# Mutations in a nanobody designed against a CopY-family repressor

The starting design was a 122-residue nanobody (VHH) directed at a CopY-family transcriptional repressor from Bacteroidota. All structures, and all gains, losses and neutral effects described here, were computed rather than measured. Residues are numbered sequentially along each chain, without an antibody numbering scheme.

Target sequence: MEPRSLTRAEAEIMKILWQLGKAFIKDILAQMDDPKPAYTTVATFVRILEKKGIVAHNTYGNTHEFYPLISEQEYRKYEVQQLVENYFDNSVSNLVSFFMKDDNLKKSDLDDLAAFIEKNRSKS

Starting nanobody sequence: EVQLQASGGGFVQPGGSLRLSCAASGSTSNTDFMGWFRQAPGKEREFVSAIHMIRGDISYYADSVKGRFTISRDNSKNTVYLQMNSLRAEDTATYYCAPPGAALYLNEDDYWGQGTQVTVSS

Structure prediction before any mutation:
Amino acid sequence: MEPRSLTRAEAEIMKILWQLGKAFIKDILAQMDDPKPAYTTVATFVRILEKKGIVAHNTYGNTHEFYPLISEQEYRKYEVQQLVENYFDNSVSNLVSFFMKDDNLKKSDLDDLAAFIEKNRSKS
Amino acid sequence: EVQLQASGGGFVQPGGSLRLSCAASGSTSNTDFMGWFRQAPGKEREFVSAIHMIRGDISYYADSVKGRFTISRDNSKNTVYLQMNSLRAEDTATYYCAPPGAALYLNEDDYWGQGTQVTVSS
Repeated sequence: MEPRSLTRAEAEIMKILWQLGKAFIKDILAQMDDPKPAYTTVATFVRILEKKGIVAHNTYGNTHEFYPLISEQEYRKYEVQQLVENYFDNSVSNLVSFFMKDDNLKKSDLDDLAAFIEKNRSKS
Repeated sequence: EVQLQASGGGFVQPGGSLRLSCAASGSTSNTDFMGWFRQAPGKEREFVSAIHMIRGDISYYADSVKGRFTISRDNSKNTVYLQMNSLRAEDTATYYCAPPGAALYLNEDDYWGQGTQVTVSS
């Protein structure tokens, strides 16, 4: 199986683009934590995302302004699907069972999840 | 969720033109863009073009098709088009229309429908 998830660096760039809506490379770099990567490093990752069709640009003279083509919601859905597929045998119930065995989960978190599920089940 | 049906493929000589269409039915509200992707025989699927679903004057193209292909939308028919001019043998591929989130699924064959075949050959 070949992974198709964003790398850590790519995901950081996408989070910034979703937050800004559109950006030049310098704007993306300005939002990154210290120590900042080189400008050319960010530009390389943005071009990789562009070749994948995840990001596009408009040209204004000799500069490029970059746009996300996918929403953060679309990416989160993809990541959850990959997690369930790769580690939980394509079974959401296996994922939920895993969380129910987690010592760090509070009873209030489980009650909130149960209430949310019940609310959405009846709304169909 | 939007249902997408690509059509308009065919056999054409080099230098010729074809117009693909993608009829969208159901909800169109979940994404900012709609796009075209293609897969040549023995190659990975690749991005071709995207258009903004509300502002049809905002569009993007892969470098390999820029200047030859034009994406457009008919607001009254909820349909996206890809006008392909100056076709070359390397444009031979199955063409798919999909929301841009499809870029996350390029190697997931079960994600993609049948598409429409474009064959450019003398």

In the starting model, nanobody residues Phe33 (CDR1), Phe47 (framework), Ala50 (CDR2), Tyr60 (framework) and Pro100 (CDR3) surrounded Leu69 in a target loop. Tyr60 also lay across target strand residues Ala56, His57 and Tyr67. Further along CDR3, Ala103 met target Gly53, and Leu104, Tyr105 and Glu108 faced the target helix running through Tyr75, Tyr78, Gln81 and Glu85.

Each variant was made from the best design so far and compared with it. All mutations are in the nanobody.

## Y105F

Y105F gave a predicted loss and was set aside. Tyr105 had rested against target Tyr78 and hydrogen-bonded to Gln81, whereas the variant could not be placed reliably. Phenylalanine lacks only the hydroxyl, suggesting that this hydrogen bond mattered.

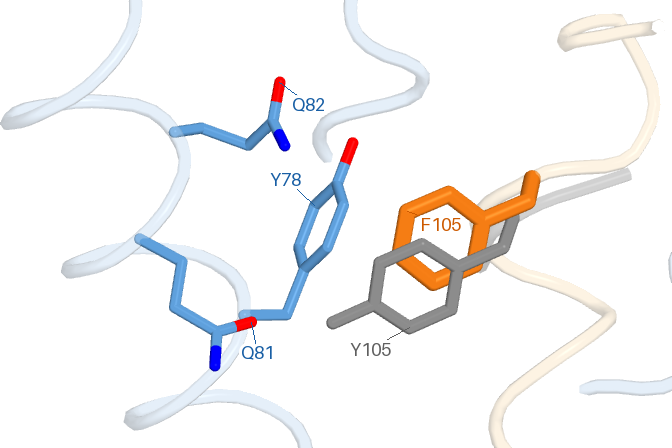
Y105F near target Tyr78, Gln81 and Gln82, with the old side chain gray, the new one orange and target residues blue. The close-ups each come from a single predicted structure, whose polar contacts are dashed; the discussion ignores those that don't recur across predictions.

## Y105W

Predicted affinity decreased with Y105W, which was dropped after yielding no dependable pose. Tryptophan is aromatic and can donate a hydrogen bond, but its larger ring probably could not match tyrosine's fit against target Tyr78 and Gln81.

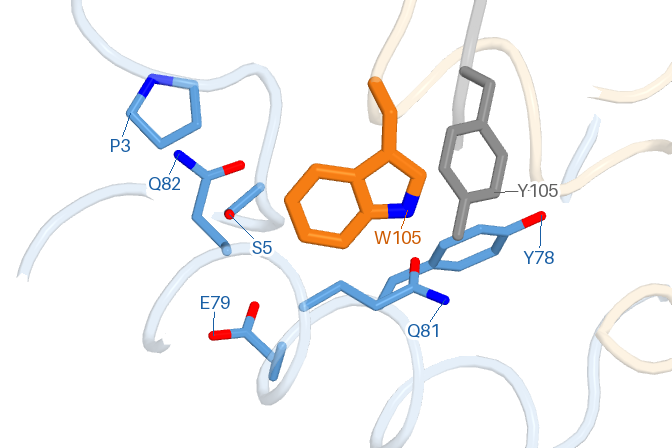
Y105W with target Tyr78, Gln81 and neighbors.

## L104K/Y105W

L104K/Y105W scored below the starting design and was discarded. Leu104 had nestled against target Ile70, Tyr75 and Tyr78, a largely nonpolar patch where a charge might be costly. The variant's placement was uncertain, and since Y105W alone had caused a loss, lysine's effect could not be separated.

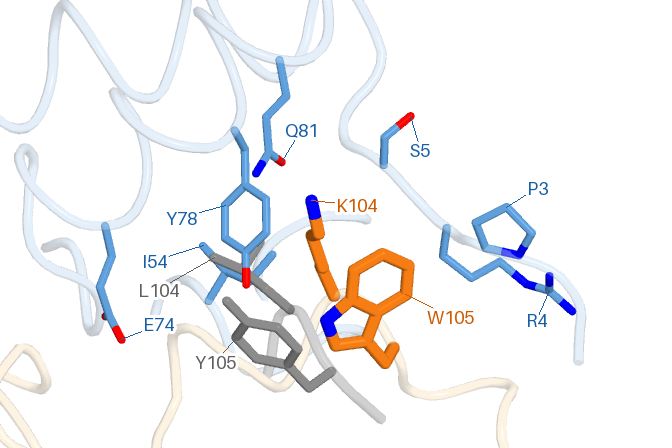
L104K/Y105W with target Ile54, Glu74, Tyr78 and Gln81.

## P100A/G101D

P100A/G101D left predicted affinity essentially unchanged and was not kept. Ala100 only grazed target Leu69 and Ile70, where proline had pressed against Leu69. Asp101 made fuller contact with target Ile70 and Glu74 than glycine had, but put a negative charge beside Glu74. These effects may have cancelled.

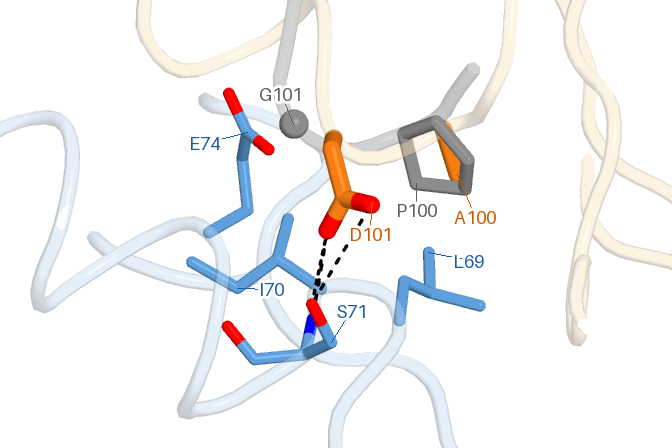
P100A/G101D with target Leu69, Ile70, Ser71 and Glu74.

## E108L

The modelled interface deteriorated with E108L, so the starting design remained the best. Glu108 had sat close to the like-charged target Glu85. Leucine removed that charge, yet the pose became unreliable, perhaps because a hydrophobic side chain suited this polar stretch of helix poorly.

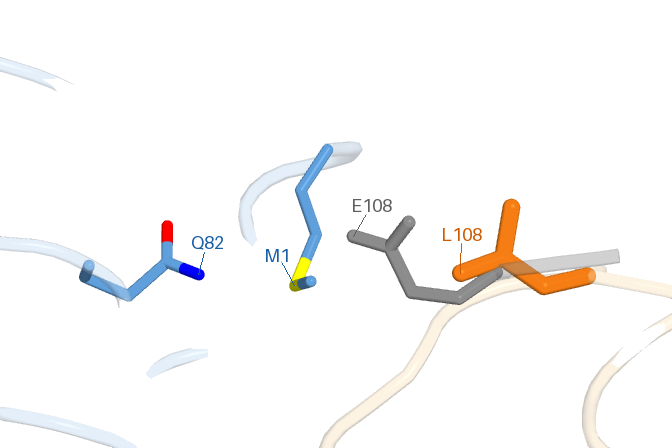
E108L with target Met1 and Gln82.

## N107Y

N107Y, in CDR3, was predicted to be neutral and was not retained. Asn107 had brushed target Glu2, while tyrosine lay against both Glu2 and Arg4. Extra contact with the target's possibly mobile N-terminus appeared to be worth little.

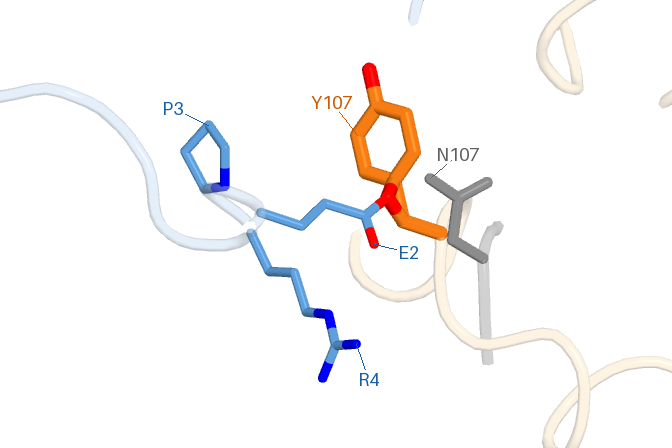
N107Y with target Glu2, Pro3 and Arg4.

## N107K/E108K

Predicted affinity rose with N107K/E108K, which became the best design so far. Lys108 formed a salt bridge with target Glu85, turning a likely repulsion into an attraction. Lys107 made only glancing contact with target Glu2 and Pro3, and nanobody Tyr60 lost its packing against His57. The salt bridge was the most plausible source of the gain, although neither lysine was tested alone.

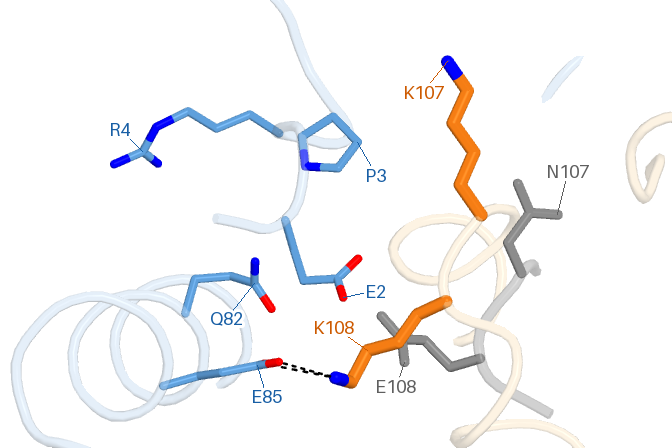
N107K/E108K with target Glu2, Pro3, Gln82 and Glu85.

## A103E

A103E produced a large predicted loss and was rejected. In the best design so far, Ala103 sat against target Ile54; with glutamate, no trustworthy pose emerged. A longer, charged side chain probably fitted badly against this hydrophobic loop residue.

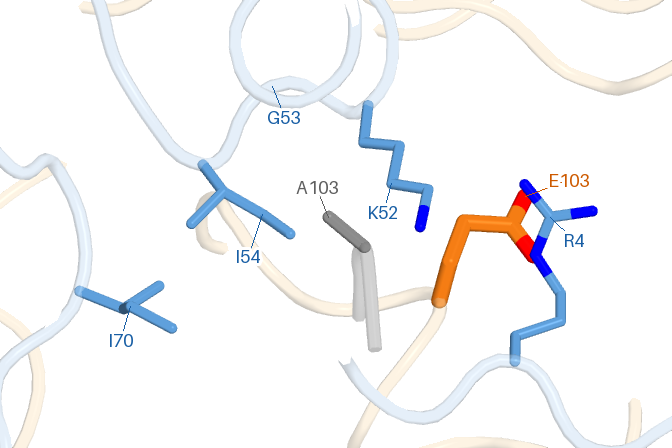
A103E with target Lys52, Gly53, Ile54 and Ile70.

## L104H

L104H scored about level with the best design so far and was not adopted. Leu104 had contacted target Ser5, Leu6, Ile70, Tyr75 and Tyr78. In a shifted pose, histidine instead met Arg4, Lys52 and Ile54 and hydrogen-bonded to the Arg4 backbone.

Nanobody Phe47 and Ala50 gained contact with target Leu69, but the Tyr105–Gln81 hydrogen bond and Lys108–Glu85 salt bridge disappeared, and nanobody Asp32 approached the like-charged Glu74. One set of interactions seemed to have been traded for a comparable one.

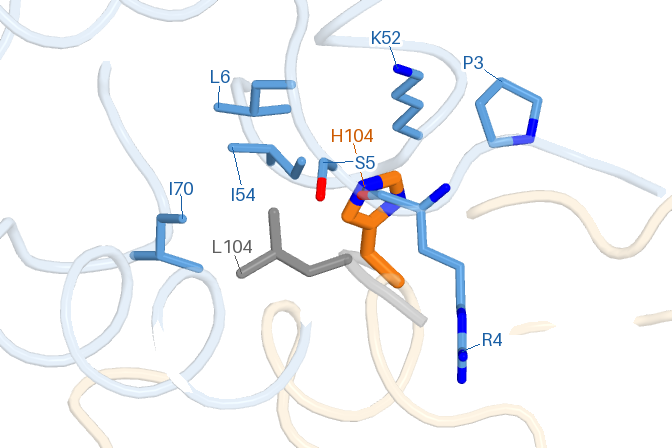
L104H with target Arg4, Lys52, Ile54 and Ile70.

## T31L/P100A

T31L/P100A brought a predicted gain and was carried forward. Position 31, in CDR1, had no persistent target contact as threonine or leucine, and Ala100 rested against target Leu69 as proline had. The contacts therefore did not explain the gain, and neither mutation could be credited individually.

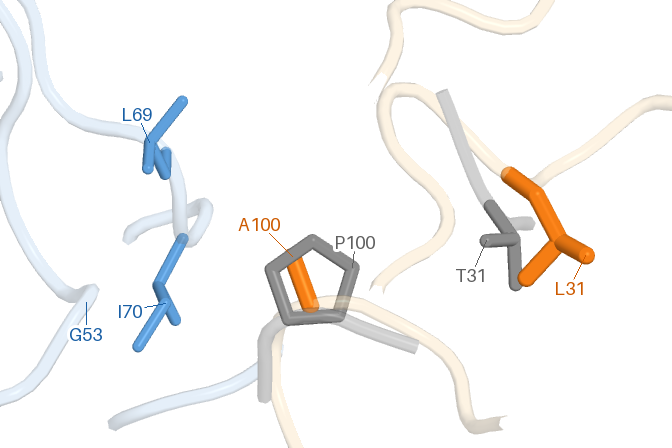
T31L/P100A with target Gly53, Leu69 and Ile70.

## L104I/Y105Q

Predicted affinity fell sharply with L104I/Y105Q, which lacked a credible pose and was discarded. Isoleucine branches closer to the backbone than leucine and may have fitted poorly among target Ile70, Tyr75 and Tyr78. Glutamine can hydrogen-bond but offers no ring to lay against Tyr78. Either change could have been responsible.

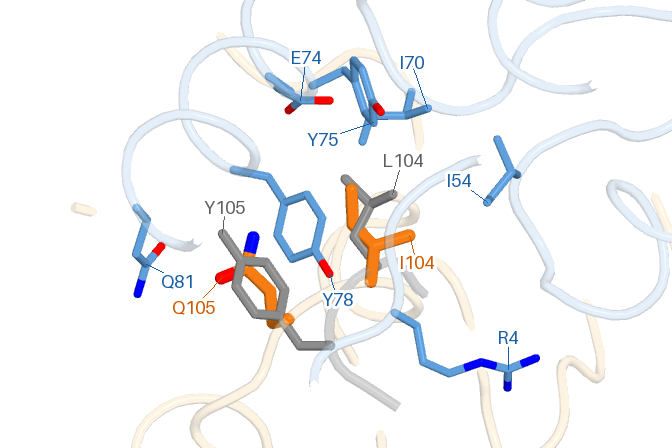
L104I/Y105Q with target Ile70, Tyr75, Tyr78 and Gln81.

## S59D

The modelled interface improved with S59D, making this variant the best design so far. Ser59, in CDR2, had no lasting target contact, and aspartate only skimmed target Tyr67. Elsewhere, nanobody Phe47 gained contact with target Leu69, Tyr60 hydrogen-bonded to His57, and the Gly101 backbone hydrogen-bonded to Glu74. The benefit was thus probably indirect, arising from better seating of other residues.

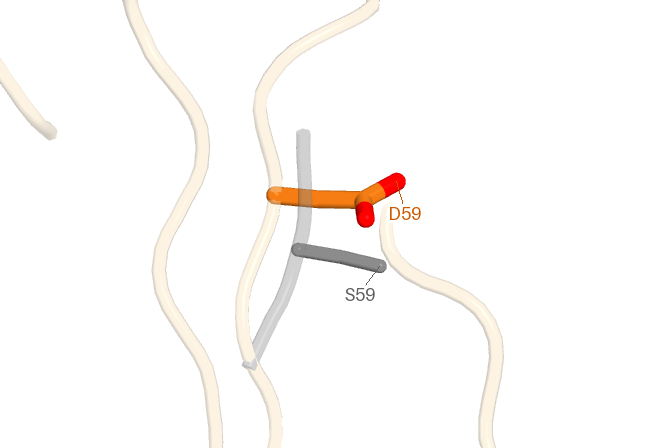
S59D, with no target residue close enough to be drawn.

## P99Y/G101S

P99Y/G101S scored far below the best design so far and was dropped. In CDR3, Pro99 had lightly touched target Glu74, to which the Gly101 backbone was hydrogen-bonded. The variant's position was poorly defined. Replacing a rigid proline and a flexible glycine may have reshaped the loop, although position 101 had earlier accepted aspartate alongside P100A.

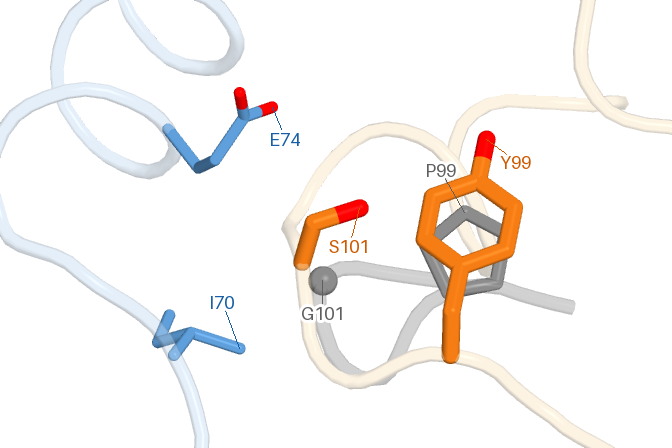
P99Y/G101S with target Ile70 and Glu74.

## A103Y/L104W

A large predicted loss followed A103Y/L104W, and the pair was not kept. Ala103 had just reached target Ser5, Lys52, Gly53 and Ile54, while Leu104 filled the adjacent hydrophobic patch. No convincing pose was found, possibly because two large aromatic side chains overcrowded the site.

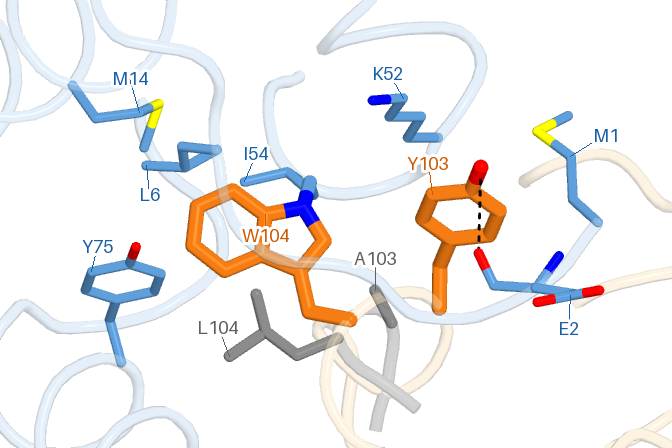
A103Y/L104W with target Leu6, Lys52, Ile54 and Tyr75.

## L104G

Predicted affinity decreased steeply with L104G, which could not be positioned reliably and was rejected. Glycine removed the side chain that had joined target Ser5, Leu6, Ile70, Tyr75 and Tyr78, and may also have loosened CDR3. Unlike histidine, it had no side chain with which to make replacement contacts.

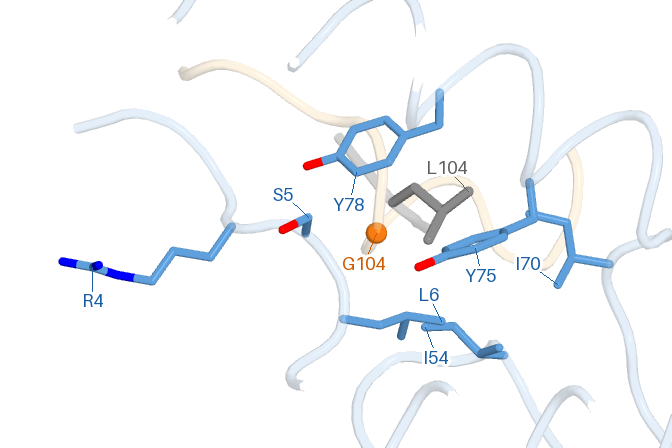
L104G with target Leu6, Ile70, Tyr75 and Tyr78.

## Final design

The best design overall carried T31L/S59D/P100A/N107K/E108K. Its predicted affinity was far above that of the starting design, and its interface was modelled with confidence.

Final nanobody sequence: EVQLQASGGGFVQPGGSLRLSCAASGSTSNLDFMGWFRQAPGKEREFVSAIHMIRGDIDYYADSVKGRFTISRDNSKNTVYLQMNSLRAEDTATYYCAPAGAALYLKKDDYWGQGTQVTVSS

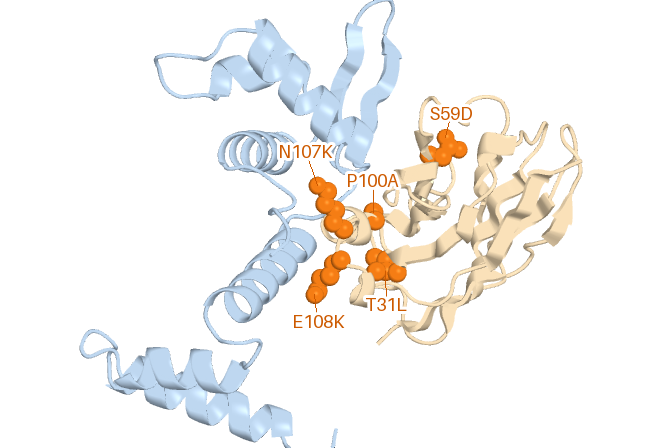
The final complex, with the target pale blue, the nanobody pale orange and side chains differing from the start shown as orange spheres.

## What the predictions favor

The modelled interface relied on nonpolar contact around target Leu69, supplied by nanobody Phe33, Phe47, Ala50 and Ala100. Beside this cluster, Tyr60 covered target Ala56 and His57 and hydrogen-bonded to Glu50 and His57, apparently helped by aspartate at nanobody position 59.

In CDR3, the predictions favored a medium-sized hydrophobic side chain, leucine, at 104 against target Leu6, Ile70, Tyr75 and Tyr78; histidine matched it only in a shifted pose. Position 105 called for tyrosine, with its ring against target Tyr78 and its hydroxyl toward Gln81. Lysine at 108, introduced together with Lys107, complemented target Glu85.

The predictions argued against removing the side chain at 104, replacing Tyr105 even with another aromatic, or placing leucine at 108. They also favored keeping position 103 small and uncharged, and preserving the Pro99 and Gly101 pair, where the Gly101 backbone reached target Glu74.